A phenylalanine sits on a strand of our target, with side chains from all the CDR loops of a nanobody gathered around it. The target is a proteinase inhibitor I42 chagasin domain-containing protein from Euryarchaeota.

Target sequence: MEITINGFWTTKAGDVDPQQSITTPVSDFRFFYQIRHDSKSRQKVITKIFLDEKEISLVHEWLSNDGKETNFFEIESKYRKPGTHSLKFQIFEPVSAAVDAGPGKMIYETDVFNLIYTE

Starting nanobody: QVQLVESGGGSVQAGGSLRLSCAASGNTSSLYYMGWFRQGPGKEREGVASIFRIVDQKYYTDSVKGRFTISQDNAKNTIYLQMNSLKPEDTAMYFCAGAIRRSVDPDDPDDYDYWGRGTQVTVSS

Predicted structure:
Amino acid sequence: MEITINGFWTTKAGDVDPQQSITTPVSDFRFFYQIRHDSKSRQKVITKIFLDEKEISLVHEWLSNDGKETNFFEIESKYRKPGTHSLKFQIFEPVSAAVDAGPGKMIYETDVFNLIYTE
Amino acid sequence: QVQLVESGGGSVQAGGSLRLSCAASGNTSSLYYMGWFRQGPGKEREGVASIFRIVDQKYYTDSVKGRFTISQDNAKNTIYLQMNSLKPEDTAMYFCAGAIRRSVDPDDPDDYDYWGRGTQVTVSS
Repeated sequence: MEITINGFWTTKAGDVDPQQSITTPVSDFRFFYQIRHDSKSRQKVITKIFLDEKEISLVHEWLSNDGKETNFFEIESKYRKPGTHSLKFQIFEPVSAAVDAGPGKMIYETDVFNLIYTE
Repeated sequence: QVQLVESGGGSVQAGGSLRLSCAASGNTSSLYYMGWFRQGPGKEREGVASIFRIVDQKYYTDSVKGRFTISQDNAKNTIYLQMNSLKPEDTAMYFCAGAIRRSVDPDDPDDYDYWGRGTQVTVSS
């Protein structure tokens, strides 16, 4: 299975497509990403999201036959400080079919994306 | 606590149309998914259509593609199901469902957290 995440976006910056670098105020806390894939069947994956190398989110994802899925993550206020931050995504196979199964084998990792908080 | 209330069910001749509505109320800020399930006589509940509300991403089961359209009015916390070209096999109790999860299997009722009481759709030949 080929699988990618090409960036992230926020509606507060007016973006509607993945970007590899975003500049936005520290009040902006919700960001979107899109998983692109060639899966031939519906299956589950797990996405981990890292801000400044710290895991901040783990998302259980259903991949459909449509080749793209959109989801979001939020950054807590204690991590929203002015300056340049790194974002990275990792995608894992789940260890089982259970709804809350943990991450197993890593199948994809992004390059580092930039989040620049102003103020 | 979320409440879901369906409306718009009824009886119609084959080939006809109906529009279902489902209004959500209560603590809806994390109600990211809404959708429609149906249950015919002696059958298990099956998924019909769903919507990931934050980005308007839609799913349809194969038997309704091209005939049914799901839509939403986020200002009213309401979803709609426009049902066209109705067939007798579409006869069922239609249930609105909602989930506070960021991803669901649209065909799995166990992935949904809230349910309406249902509205009956009857399609006669």

Every structure here is predicted, and every verdict on binding is computed from those structures rather than measured. Residues are numbered sequentially along each chain, not by an antibody scheme. Each mutant is made from, and compared with, the best design so far, which we call the reference.

## Positions 52, 103 and 105

The binder's Phe52 rests against target Asn71 and Phe72, while its Ser103 hydrogen-bonds to the backbone of target Trp62. Its Asp105 touches that tryptophan and forms a salt bridge with target Arg42. How would swapping phenylalanine 52 to tyrosine, serine 103 to tyrosine and aspartate 105 to histidine change engagement?

It greatly weakens predicted engagement. No reliable pose emerges, so we cannot read new contacts or blame any one swap.

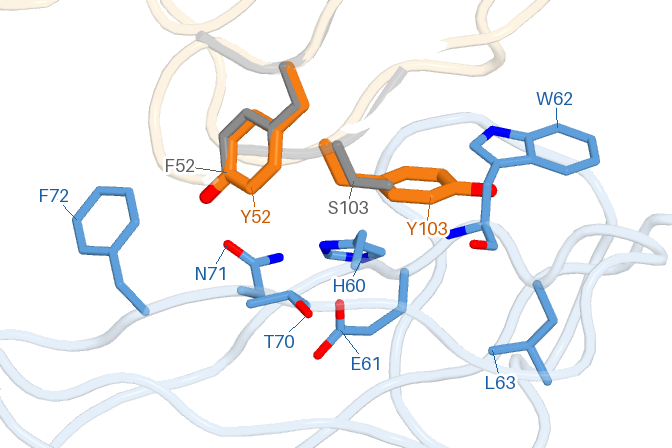
Tyrosines 52 and 103 laid onto the reference pose near target Trp62 and Phe72, with old side chains gray, new ones orange and target residues blue. Only one of the repeated predictions is pictured each time, with dashes for its possible hydrogen bonds; only those that persist from model to model count as bonds in the text.

## Serine 103

Take away only that CDR3 side chain, with its bond to the backbone of target Trp62. Is serine 103 to glycine worth pursuing?

Yes, it is predicted to bind better, and it becomes the reference. Gly103 makes a backbone-to-backbone hydrogen bond with target His60. Binder Tyr59 gains contact with target Trp62 and binder Asp111 pairs with target Lys44, though binder Arg102 loses its backbone bond to target Asn71. Glycine probably lets the loop settle more comfortably against the strand.

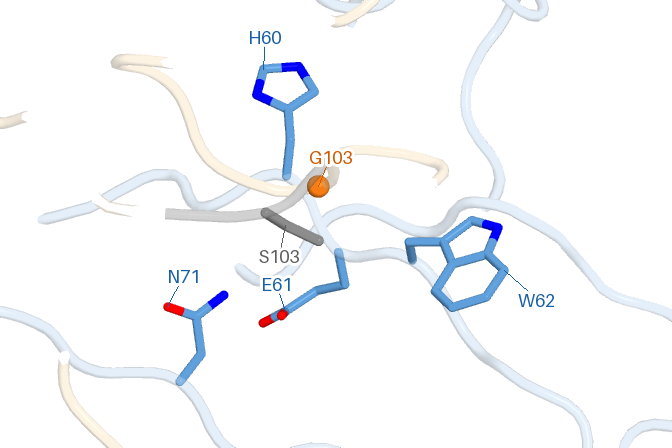
Serine 103 to glycine, beside target His60, Glu61 and Trp62.

## Positions 59, 101 and 105

In this reference, binder Tyr59 hydrogen-bonds to target Arg42 and, like binder Asp105, leans on target Trp62. Binder Arg101 touches target Val99. In what direction, if any, would tyrosine 59 to phenylalanine, arginine 101 to lysine and aspartate 105 to lysine move binding?

Sharply downward, in the prediction, with no trustworthy pose. Lys105 might be repelled by target Arg42 and Lys44, but this mutant cannot isolate that effect.

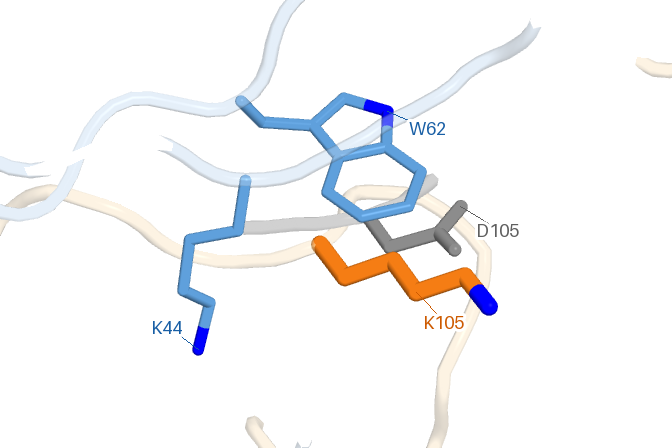
Aspartate 105 to lysine, with target Lys44 and Trp62.

## Tyrosine 59

The binder's Tyr59 lies against target Arg42 and Trp62. Can you tell me whether tyrosine 59 to histidine makes a weaker binder?

Yes, a weaker one, as modelled. His59 only grazes target Asp66, and the Gly103 bond to target His60 disappears, despite gains at target Thr70 and Asn71. In this setting, the smaller ring seems unable to replace tyrosine's contacts.

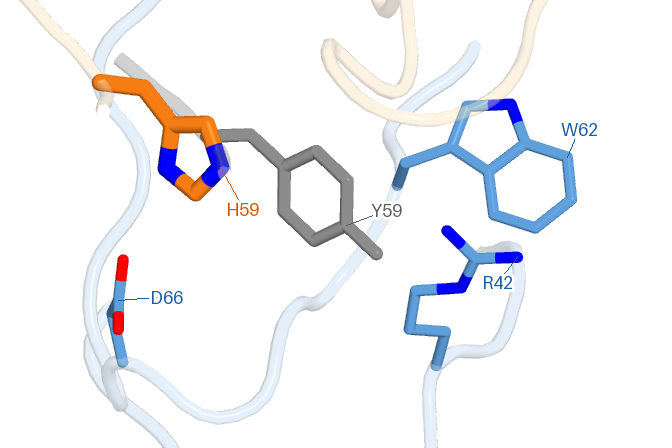
Tyrosine 59 to histidine, with target Arg42, Trp62 and Asp66.

## Positions 101 to 103

Along CDR3, Arg101 touches target Val99, Arg102 lies across target Val59 and Phe72, and Gly103 bonds to target His60. How would arginine 101 to phenylalanine, arginine 102 to glutamate and glycine 103 to serine change engagement?

Computed engagement becomes far weaker, and the binder finds no dependable placement. Undoing the helpful glycine may contribute, as may the shift toward negative charge.

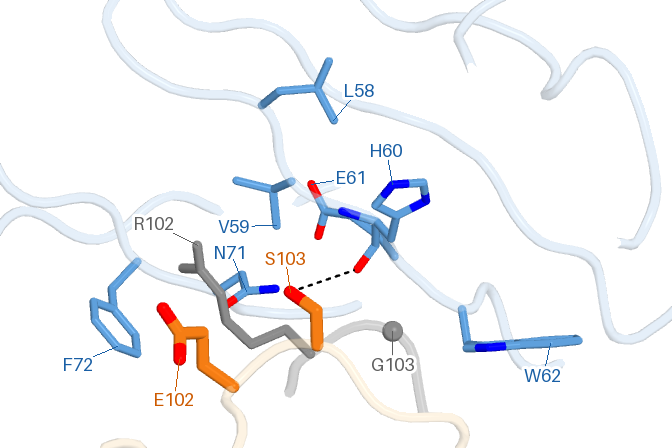
Arginine 102 to glutamate and glycine 103 to serine, near target Val59, His60 and Phe72.

## Positions 52, 58 and 111

Binder Phe52 contacts target Asn71 and Phe72, binder Lys58 has no consistent partner, and binder Asp111 pairs with target Lys44. Is a mutant combining phenylalanine 52 to lysine, lysine 58 to proline and aspartate 111 to tyrosine worth pursuing?

Yes, predicted binding improves, and all three swaps join Gly103 in the reference. Lys52 forms a salt bridge with target Glu69 and bonds to the backbone of target Thr70. Tyr111 meets target Val99, while Pro58 makes no lasting contact. Binder Val55 and Gln57 gain contacts along target residues 70 to 72, though Tyr59 leaves target Trp62. Lysine's amine plausibly suits this acidic stretch of strand, but the credit belongs to the group.

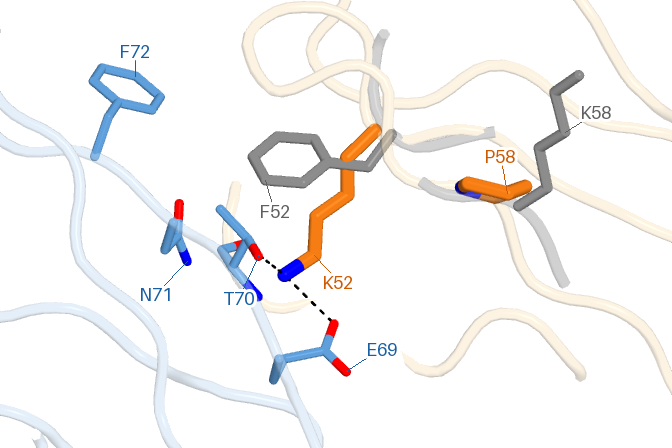
Phenylalanine 52 to lysine and lysine 58 to proline, with target Glu69 through Phe72.

## Positions 59 and 105

Binder Tyr59 now rests on target Ser64, while binder Asp105 pairs with target Arg42 and touches Trp62. Which way, if any, would tyrosine 59 to phenylalanine and aspartate 105 to serine move binding?

Downward, by the computation. Phe59 contacts target Arg42 and Ser105 stays against Trp62, but the salt bridge is gone, as is another between binder Lys65 and target Asp66. Lost charge pairing is a likely cost, though the swaps are not separated.

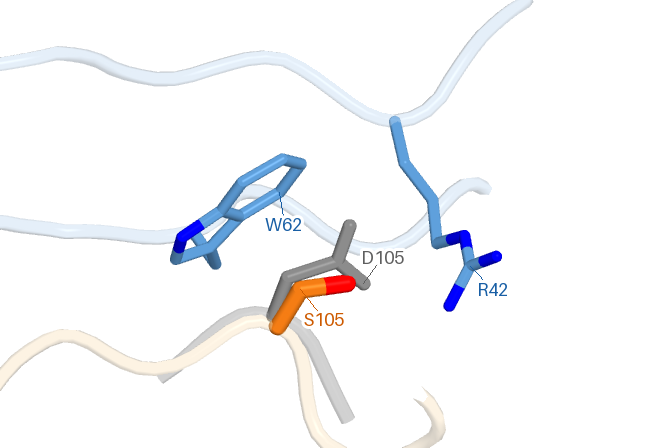
Aspartate 105 to serine, beside target Arg42 and Trp62.

## Lysine 52

The binder's Lys52 holds target Glu69 and the Thr70 backbone. Would you say that lysine 52 to arginine makes a weaker binder?

Yes, it is predicted to be much weaker. Arginine keeps both interactions, and CDR3 even gains contacts, but binder Val55 loses target Phe72 and binder Gln57 loses contacts with target Glu69 and Thr70. The bulkier group may disturb its CDR2 neighbours, although the contacts hardly explain so large a drop.

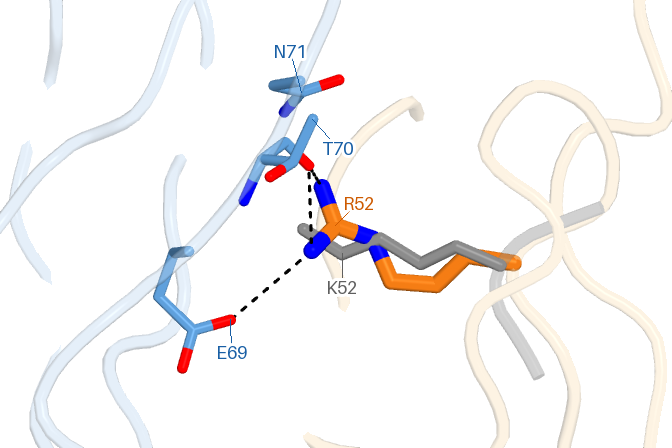
Lysine 52 to arginine, with target Glu69, Thr70 and Asn71.

## Arginine 102

Binder Arg102 lies on target Val59 and Phe72, hydrogen-bonding to Asn71 and the Phe72 backbone. How would arginine 102 to serine change engagement?

It weakens modelled engagement. Ser102 merely brushes target Val59 and Asn71, while binder Gln57 slips off target Glu69 and binder Lys65 loses its salt bridge. Serine is probably too short to supply arginine's mix of packing and hydrogen bonding.

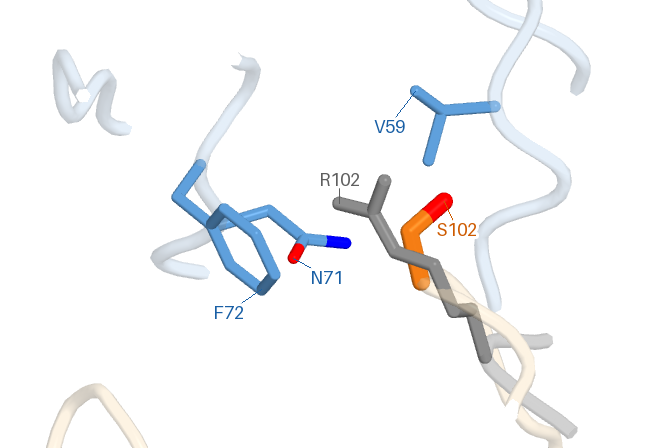
Arginine 102 to serine, with target Val59, Asn71 and Phe72.

## Glycine 103

In the present reference, binder Gly103 only skims target His60. Is glycine 103 to serine worth pursuing here?

No, it is expected to bind worse. Ser103 presses against target His60 and bonds to its backbone, yet binder Lys65 loses its pairing with target Asp66. The local contacts do not explain the decline; perhaps the loop benefits from glycine's freedom to bend.

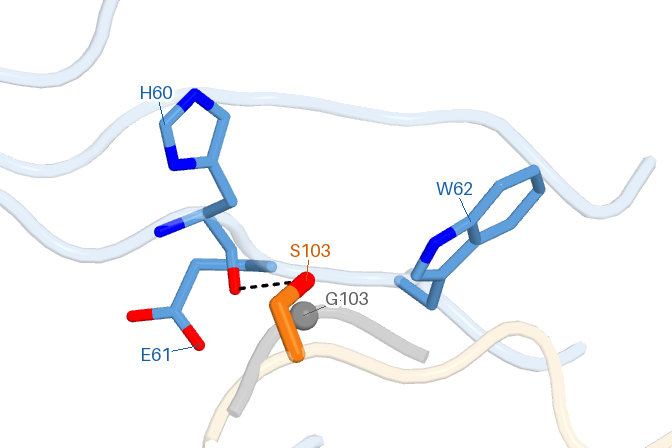
Glycine 103 to serine, beside target His60, Glu61 and Trp62.

## Positions 32, 54 and 102

The binder's Tyr32, Ile54 and Arg102 surround target Phe72, and Ile54 also reaches target Arg30. In what direction, if any, would tyrosine 32 to arginine, isoleucine 54 to leucine and arginine 102 to glutamate move binding?

The prediction moves downward. Leu54 keeps Phe72 but not Arg30, Arg32 finds no stable partner, and Glu102 scarcely reaches the ring. Together, the swaps appear to leave Phe72 less well covered.

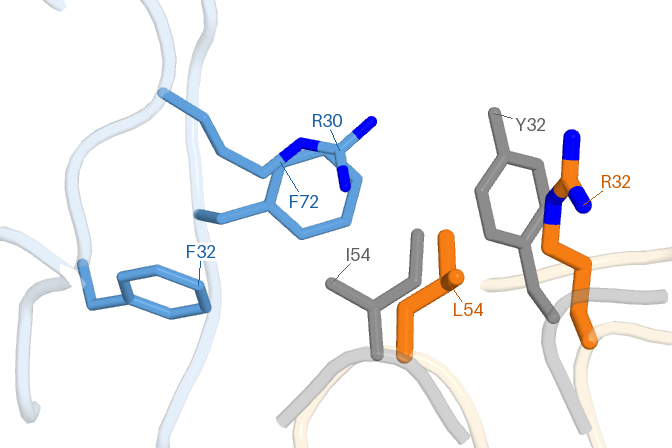
Isoleucine 54 to leucine and tyrosine 32 to arginine, with target Arg30, Phe32 and Phe72.

## Positions 32, 59 and 111

Binder Tyr32, Tyr59 and Tyr111 rest on target Phe72, Ser64 and Val99, respectively. Do tyrosine 32 to glutamate, tyrosine 59 to methionine and tyrosine 111 to aspartate make a weaker binder?

Yes, weaker in the prediction. Each replacement makes only glancing contact with the old partner. Broad rings probably fill these spaces better, though we cannot say which matters most.

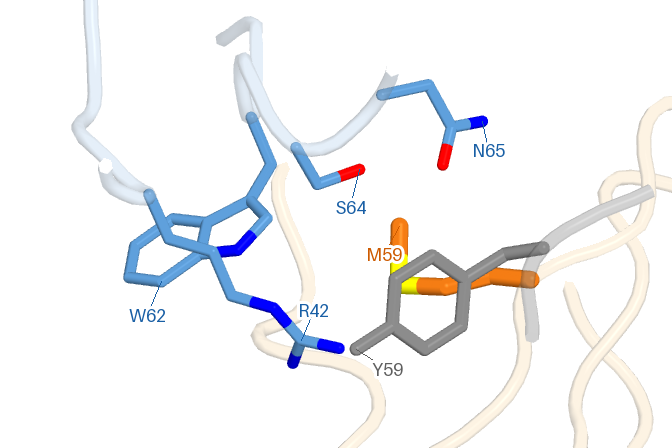
Tyrosine 59 to methionine, near target Trp62, Ser64 and Asn65.

## Aspartate 105

Recall that binder Asp105 pairs with target Arg42 while touching Trp62. How would aspartate 105 to threonine, alone, change engagement?

It weakens predicted engagement. Thr105 still contacts target Trp62, and binder Tyr59 joins it there, but the salt bridge is lost. This suggests that the negative charge matters, in keeping with the mutants carrying histidine, lysine or serine here.

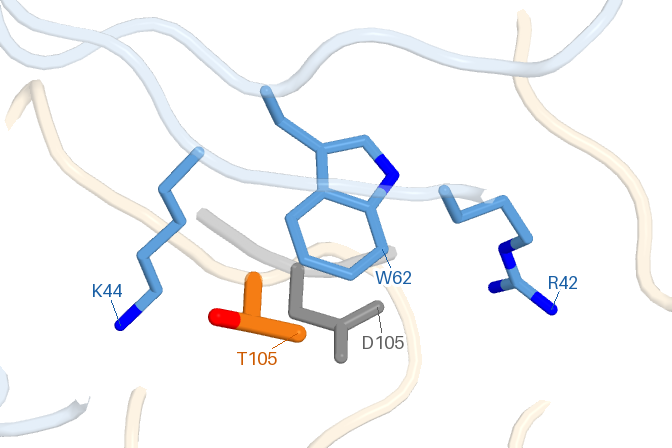
Aspartate 105 to threonine, with target Arg42, Lys44 and Trp62.

## Tyrosine 32

In CDR1, Tyr32 sits against target Phe72. Is tyrosine 32 to isoleucine worth pursuing?

No, computed binding is worse. Ile32 makes no persistent contact with the target. Being hydrophobic is apparently not enough: like arginine and glutamate, isoleucine lacks a flat ring to lay against Phe72.

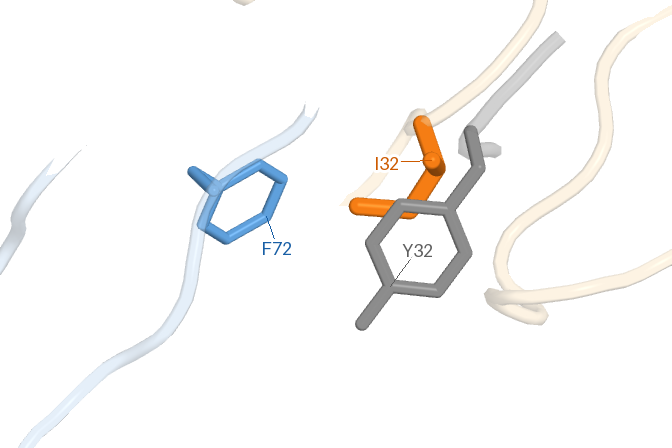
Tyrosine 32 to isoleucine, beside target Phe72.

## Positions 59 and 107

Binder Tyr59 touches target Ser64, and binder Asp107 lies against target Arg42 in a salt bridge. Which way, if any, would tyrosine 59 to histidine and aspartate 107 to leucine move binding?

Upward, as predicted, and both swaps enter the reference. His59 nestles against target Trp62 and Ser64, hydrogen-bonding to the Trp62 backbone and to Glu69. Leu107 keeps contact with Arg42 without the charge pairing, and binder framework residues Tyr60, Asp62 and Lys65 gain hydrogen bonds to target Asn65.

Remember that His59 alone fared worse in an earlier reference. Its different contacts here may depend on Leu107 or on the swaps adopted in between, so neither new swap can claim the gain alone.

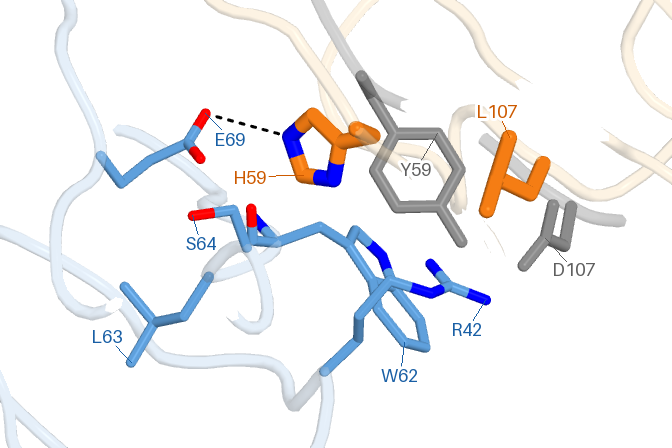
Tyrosine 59 to histidine and aspartate 107 to leucine, with target Arg42, Trp62, Ser64 and Glu69.

## What the predictions favor

That mutant is the best overall, with far better predicted binding than the start and a confidently modelled interface. It carries Lys52, Pro58, His59, Gly103, Leu107 and Tyr111.

Final sequence: QVQLVESGGGSVQAGGSLRLSCAASGNTSSLYYMGWFRQGPGKEREGVASIKRIVDQPHYTDSVKGRFTISQDNAKNTIYLQMNSLKPEDTAMYFCAGAIRRGVDPLDPDYYDYWGRGTQVTVSS

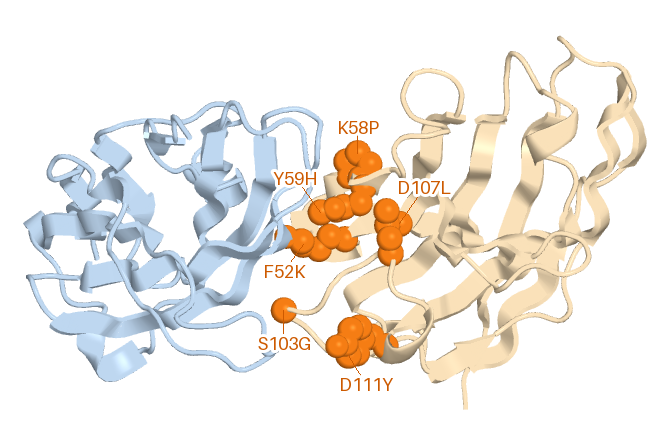
The whole final complex, with the target pale blue, the binder pale orange and side chains that differ from the start as orange spheres.

So what does this target want? Around its Phe72, the predictions favor an aromatic ring at binder position 32, accompanied by hydrophobic Ile54 and Val55. At target Glu69 and Thr70, they favor lysine at binder position 52, with Gln57 hydrogen-bonding alongside. By target Arg42 and Trp62, they favor aspartate at binder position 105. Binder His59, Leu107 and Tyr111 also carry contacts, as does the framework at target Asn65, but those swaps are supported only in combination.

In CDR3, the predictions prefer arginine at 102 and glycine at 103, although neither appears among the final design's steady contacts. They argue against serine at either position, against removing the ring at 32 or the charge at 105, and against treating arginine as interchangeable with lysine at 52.